Nanobody designs against a ribosomal protein eL8/eL30/eS12/Gadd45 domain-containing protein

The target was a ribosomal protein eL8/eL30/eS12/Gadd45 domain-containing protein.

Target sequence: MDLTRQLKIAMGSGSMLFGQKQTVNACAKGDARLIILAANCPQTWIDDVHARHPDVAMHRVMLVNRELGIACAKPFSISTICILDAGSSELLTLRNNIE

Starting nanobody, numbered sequentially along the chain: QVQLVESGGGLVQPGGSLRLSCVASGFTFSNSRRSAMGWFRQAPGKEREGLSRIILGGPAYTSYSDSVKGRFTISRDNAKNTVYLQMNSLKPEDTAVYYCARRFFDSSTNRASEYWGQGTQVTVSS

This is the structural model for those sequences.
Amino acid sequence: MDLTRQLKIAMGSGSMLFGQKQTVNACAKGDARLIILAANCPQTWIDDVHARHPDVAMHRVMLVNRELGIACAKPFSISTICILDAGSSELLTLRNNIE
Amino acid sequence: QVQLVESGGGLVQPGGSLRLSCVASGFTFSNSRRSAMGWFRQAPGKEREGLSRIILGGPAYTSYSDSVKGRFTISRDNAKNTVYLQMNSLKPEDTAVYYCARRFFDSSTNRASEYWGQGTQVTVSS
């Protein structure tokens, strides 16, 4: 899967949120479908979210937060992406890799 | 086969209360892992929005959207395989079709899955 391409497809045809606070809020409402994590996203944050929302799939990528921001064509670093609607992308086929 | 059956909707005056129920079959709450039940609603011309969730198969951690926090309460009864939404202080803005949903992560397929009830109409009119 070309992650950069799939992220751009989802931004154009679906809905996503950037950042840890917005991700937690979406999880609390039940709107989160998938959480994509930068390689350097703090493990303590990941563990807390997984404990509170174990039904939400999580996928850590090899990109650090600055690189993930570039992949999303954003001028800021991105530690987390919360997928609300994958649109035409294949992002929801990403494997959960957080235990 | 998983089924979710909602009940308890209807017409109510502002300030009133309703209690929605969602009876689940095809799985049991107490044996569920990486699963949650939730309530959503969709008003005409609006996107569906999440309202509240409760974790299955362990301690009953609950969460709420800001729009209903303090007015709505989610709960479950594992013996009856049923989740509830107690709605108090209802407002005309709460008028919508309310849906019960199950979301779970299936580690054997490495995929998240969801199941939805049919929806029940709640109408709050002055």

All structures and binding effects described here came from computation, not measurement.

Predicted binding by the R34Q design trailed that of its parent, the starting nanobody. In CDR1, R34 had rested against target P54 and hydrogen bonded to its backbone. Glutamine stayed in contact but lost the bond, perhaps for lack of reach, and binder F105 lost touch with target D55.

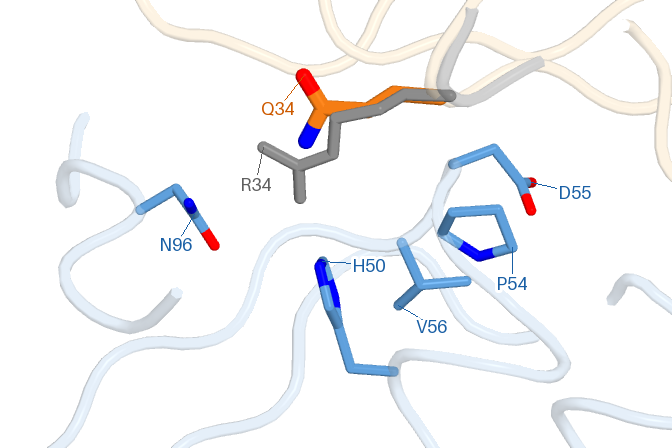
R34Q beside target H50, P54, D55, V56 and N96, with the old side chain gray, the new one orange and target residues blue. Each close-up shows one of several predicted models, with close polar atoms joined by dashes; some don't hold up in repeat predictions, and the text doesn't count them.

G57D was computed to stabilize binding, and this design became the parent. Neither residue at this CDR2 position held a lasting contact with the target. The gains appeared in CDR3, where N110 formed a main-chain hydrogen bond with target N96, and R111 settled against target T93 and bonded to its backbone. The benefit was presumably indirect, possibly from restraining a flexible glycine site.

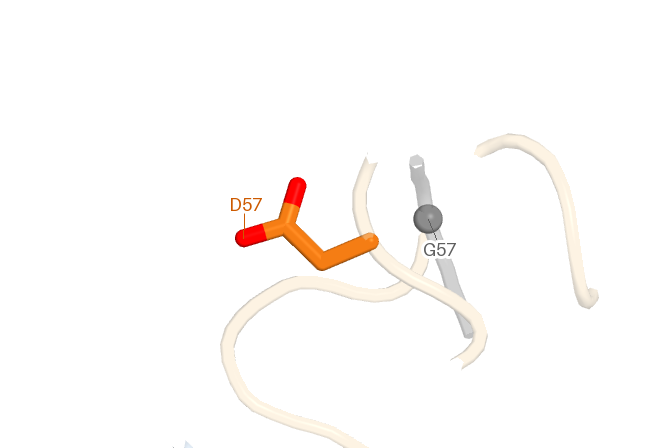
G57D, with no target residue close enough to be drawn.

The affinity of F104Y was predicted to sink below the parent's. Both rings only grazed target D55 from CDR3, and the added hydroxyl found no partner on the target. The contacts did not explain the loss.

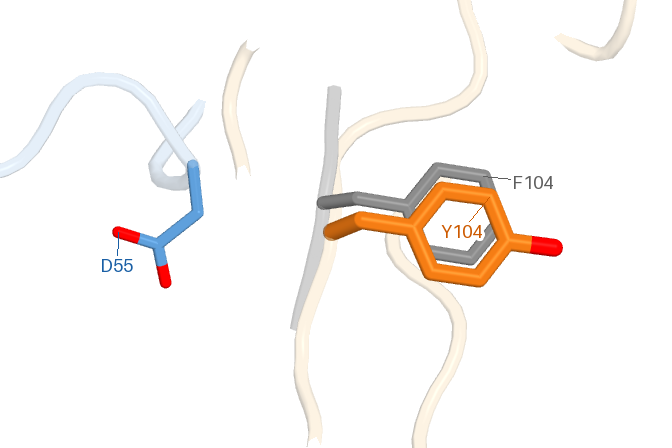
F104Y beside target D55.

With S35K included, the binder was expected to underperform the parent badly. The small CDR1 serine had only brushed target D55, and with lysine no reliable bound arrangement emerged. Although lysine can pair with aspartate, there may have been too little room for it here.

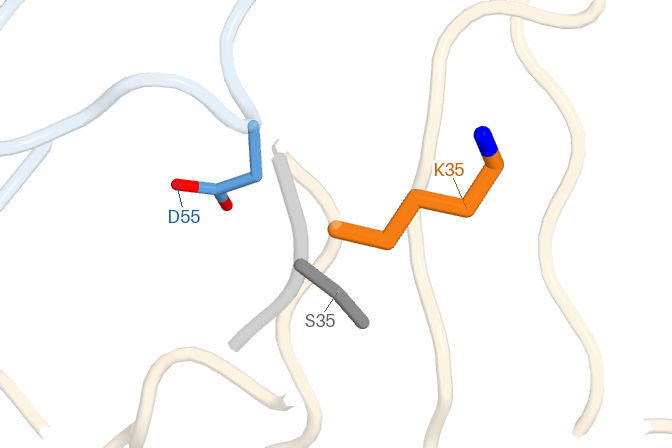
S35K beside target D55.

The modelled interface of R111H was likely worse than the parent's. Histidine gave up the arginine's packing and backbone hydrogen bond at target T93, and neighboring binder N110 lost packing and its main-chain bond with target N96. New hydrogen bonds from binder R34 to target N96 and from binder R103 to the backbone of target A32 apparently did not compensate.

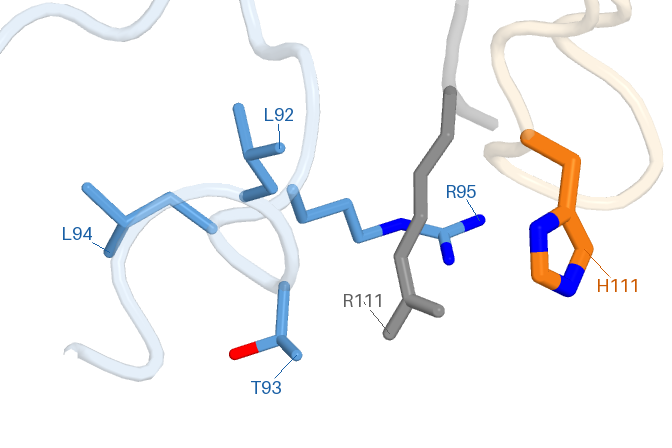
R111H near target L92, T93, L94 and R95.

Swapping in R103D left a far weaker predicted binder. In CDR3, R103 had hydrogen bonded to the backbone of target G30 and lain against target D55, despite the like charge of target R33 nearby. The mutant could not be placed with confidence. Aspartate might have suited R33, but it could not donate the hydrogen bond and may have been repelled by D55.

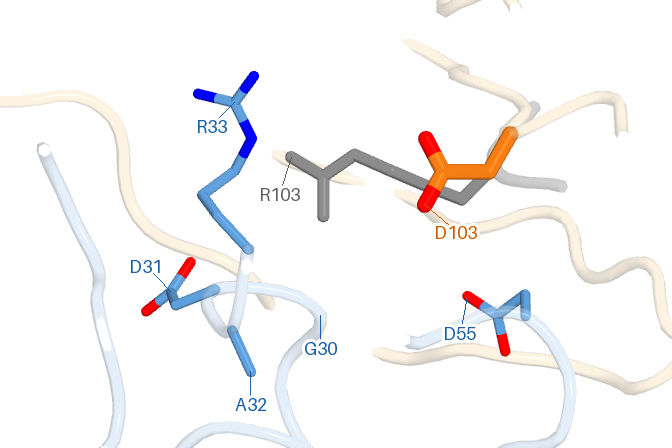
R103D laid onto the parent's pose, with target G30, D31, A32, R33 and D55.

Predicted binding by E114Y fell far behind that of the parent. The CDR3 glutamate had formed a salt bridge with R33 on a target strand, whereas tyrosine bonded to the backbone of target G30. Binder F40, G50 and S63 lost their contacts with target G30, D31 and A28, respectively, while binder Y61, T62 and S63 gained contacts along target A51 to H53. Both the lost charge pair and the shifted framework plausibly contributed.

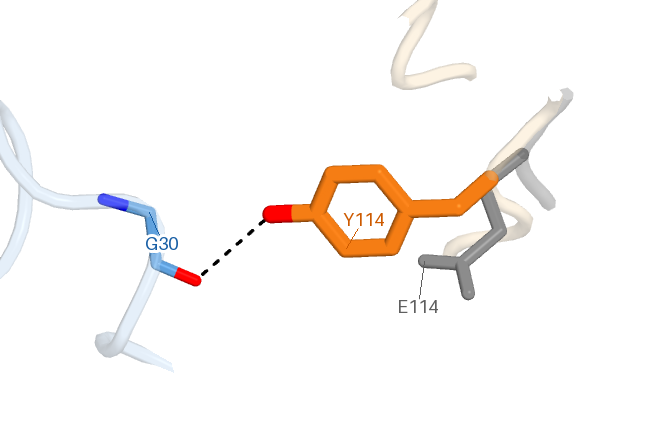
E114Y beside target G30, with the parent laid onto the new pose.

R111L/E114Y was computed to destabilize binding, so the G57D design remained the parent. Leucine kept none of the arginine's hold on target T93. Tyrosine again traded the salt bridge with target R33 for a bond to target G30, with the same framework losses. The setback was smaller than with E114Y alone, suggesting that R111L softened it, though leucine made no steady contact to explain how.

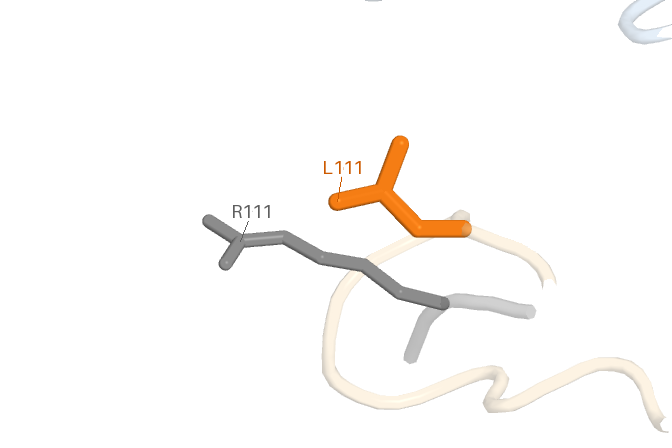
R111L, with the parent laid onto the new pose and no target residue near enough to be drawn.

The affinity of R111E was predicted to rise above the parent's, and the mutation was carried forward alongside G57D. Glutamate let go of target T93 and found no steady partner. Binder R34, Y61 and R103 gained contacts with target N96, A51 and A32, respectively, while binder R34, F40 and G50 lost contacts with target P54, G30 and D31. Histidine had also released T93 yet fared worse, so the negative charge may have mattered, perhaps through longer-range attraction to target R95.

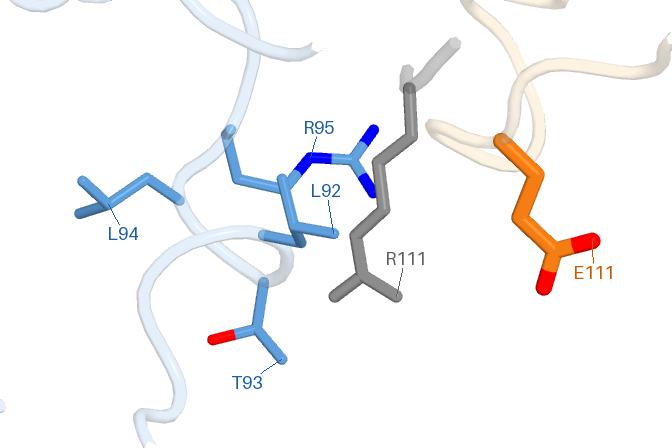
R111E near target L92, T93, L94 and R95.

Carrying R103V, the binder was expected to fall far short of the new parent. There, R103 had bonded to the backbones of target G30 and A32 and formed a salt bridge with target D55. Short, nonpolar valine could supply none of these links, a likely reason that no dependable complex emerged.

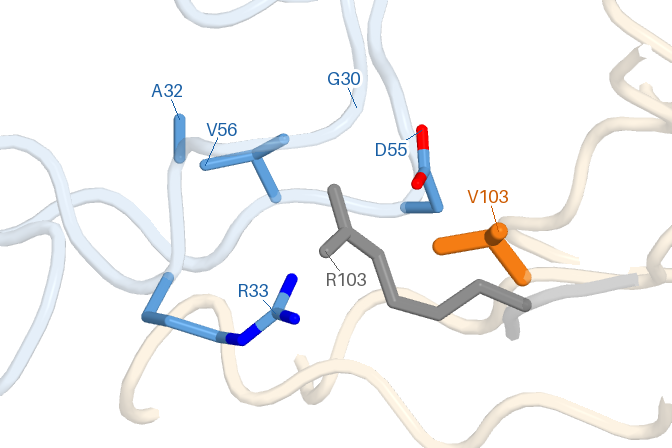
R103V laid onto the parent's pose, with target G30, A32, R33, D55 and V56.

The modelled interface of F105I was likely about as good as that of the parent, which was retained. In CDR3, isoleucine preserved the ring's packing against target D55 and A57 but not N96. Binder A36, F40 and G50 picked up contacts, while binder Y61 left target A51 and binder R103 lost its bond to target A32 and its salt bridge with target D55. These changes may have roughly cancelled.

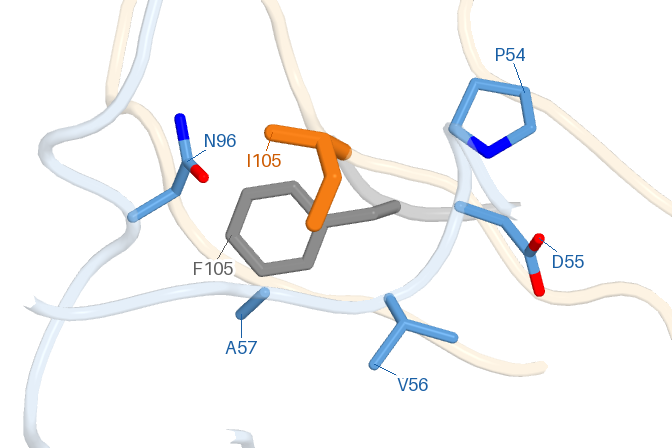
F105I beside target P54, D55, V56, A57 and N96.

Introducing R103Y produced a much weaker predicted binder, with no convincing placement on the target. Tyrosine offered bulk and a hydroxyl, but lacked the charge and multiple donors with which arginine had engaged target G30, A32 and D55. Acidic, aliphatic and aromatic replacements had all fared poorly, pointing to a need for arginine's particular chemistry.

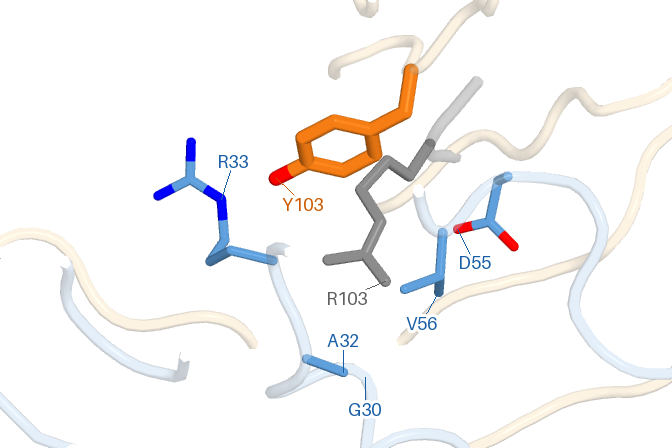
R103Y beside target G30, A32, R33, D55 and V56.

Predicted binding by F105I/E111R surpassed that of the parent, and this design took its place. Isoleucine now nestled against target V56 as well as the ring's former partners, D55, A57 and N96. Where glutamate had made no lasting contact, the restored arginine bonded to the backbone of target T93 and leaned on T93 and R95, despite the latter's like charge. F105I alone had been neutral, and glutamate had beaten arginine alongside F105, so the two positions appeared coupled. The smaller isoleucine may have let CDR3 sit in a way that suited arginine.

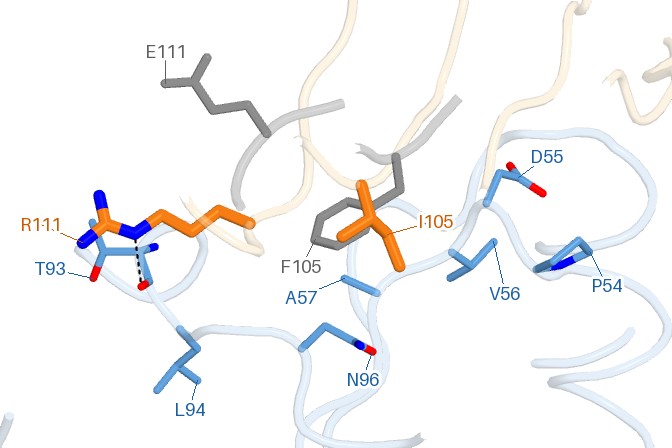
F105I/E111R with target P54, D55, V56, A57, T93, L94 and N96.

A36K/N110Y was computed to destabilize binding severely. In CDR1, lysine kept alanine's contact with target D55 and added hydrogen bonds to target H53 and the R52 backbone. In CDR3, tyrosine met target R95 and kept the main-chain bond with target N96, but lost asparagine's side-chain bond and packing there. Binder G50 and L51 also lost their backbone bonds to target D31 and K29. Either larger side chain could have displaced the binder, and neither was tried alone.

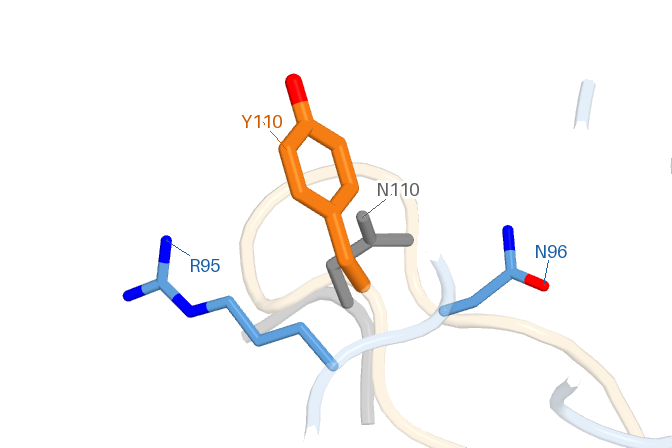
N110Y beside target R95 and N96.

The affinity of R34I was predicted to drop far below the parent's, and its bound position was uncertain. Arginine had lain along target P54 and bonded to its backbone, a bond that an isoleucine side chain could not make. Together with the milder loss from glutamine, this suggested a preference for a long hydrogen bond donor.

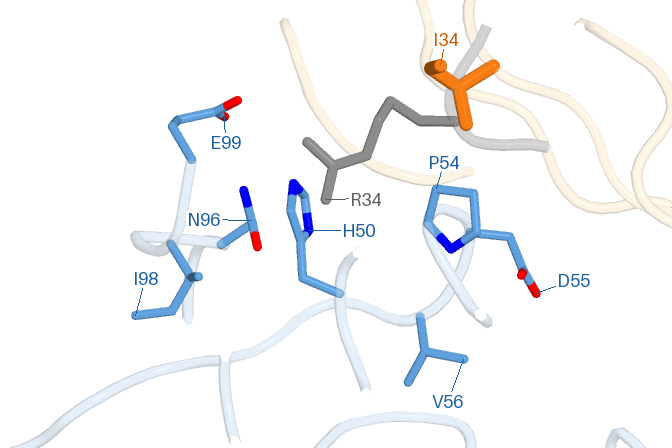
R34I laid onto the parent's pose, with target H50, P54, D55, V56, N96, I98 and E99.

With R53Y in place, the binder was expected to perform far worse than the parent. This CDR2 arginine had joined two parts of the target, bonding to the C27 backbone and touching A28 in a helix, while hydrogen bonding to H53 and pairing with D55 in a loop. Tyrosine merely skimmed the site, and binder L51 lost its main-chain bond with target K29. A rigid, neutral ring apparently could not sustain that network.

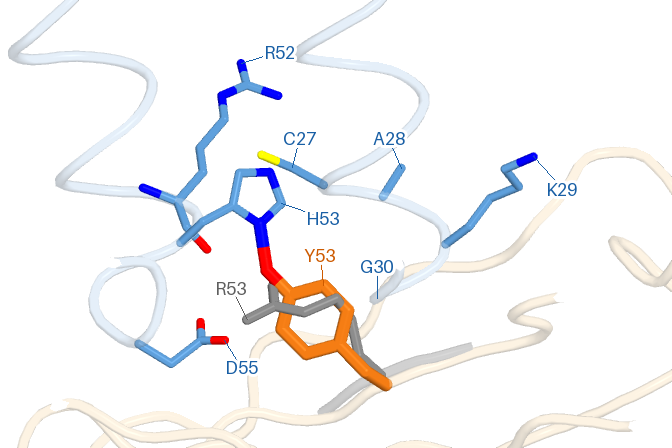
R53Y among target C27, A28, K29, G30, R52, H53 and D55.

The best design overall was G57D/F105I, with position 111 back at its original arginine. It was predicted to bind far better than the starting nanobody, and its interface was modelled with confidence.

Final sequence: QVQLVESGGGLVQPGGSLRLSCVASGFTFSNSRRSAMGWFRQAPGKEREGLSRIILDGPAYTSYSDSVKGRFTISRDNAKNTVYLQMNSLKPEDTAVYYCARRFIDSSTNRASEYWGQGTQVTVSS

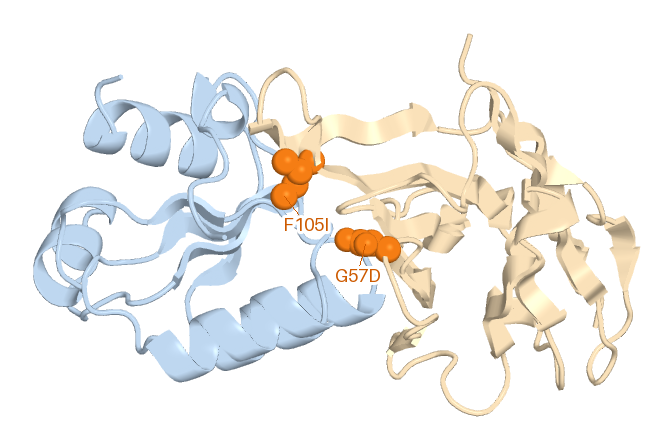
The whole final complex, with the target pale blue, the binder pale orange and the G57D and F105I side chains as orange spheres.

The predictions favored a binder with long, positively charged hydrogen bond donors facing the target's backbone and D55. Binder R34 served target P54, binder R53 linked target C27, H53 and D55, and binder R103 reached target G30. They also favored glutamate at binder position 114 opposite target R33, and a hydrophobic side chain at binder position 105 against the target's D55 to A57 loop, best as isoleucine paired with binder R111. Aspartate at binder position 57 helped without a steady contact. The best model also used binder N110 against target N96, and framework residues F40, G50, L51, S63 and S65 along target A28 to D31.

The predictions disfavored every replacement tried for binder R34, R53 and R103, as well as lysine at 35, tyrosine at 104 or 114, histidine at 111 and the bulkier A36K/N110Y pair. Binder positions 105 and 111 were best judged together, since the preferred charge at 111 changed with the side chain at 105.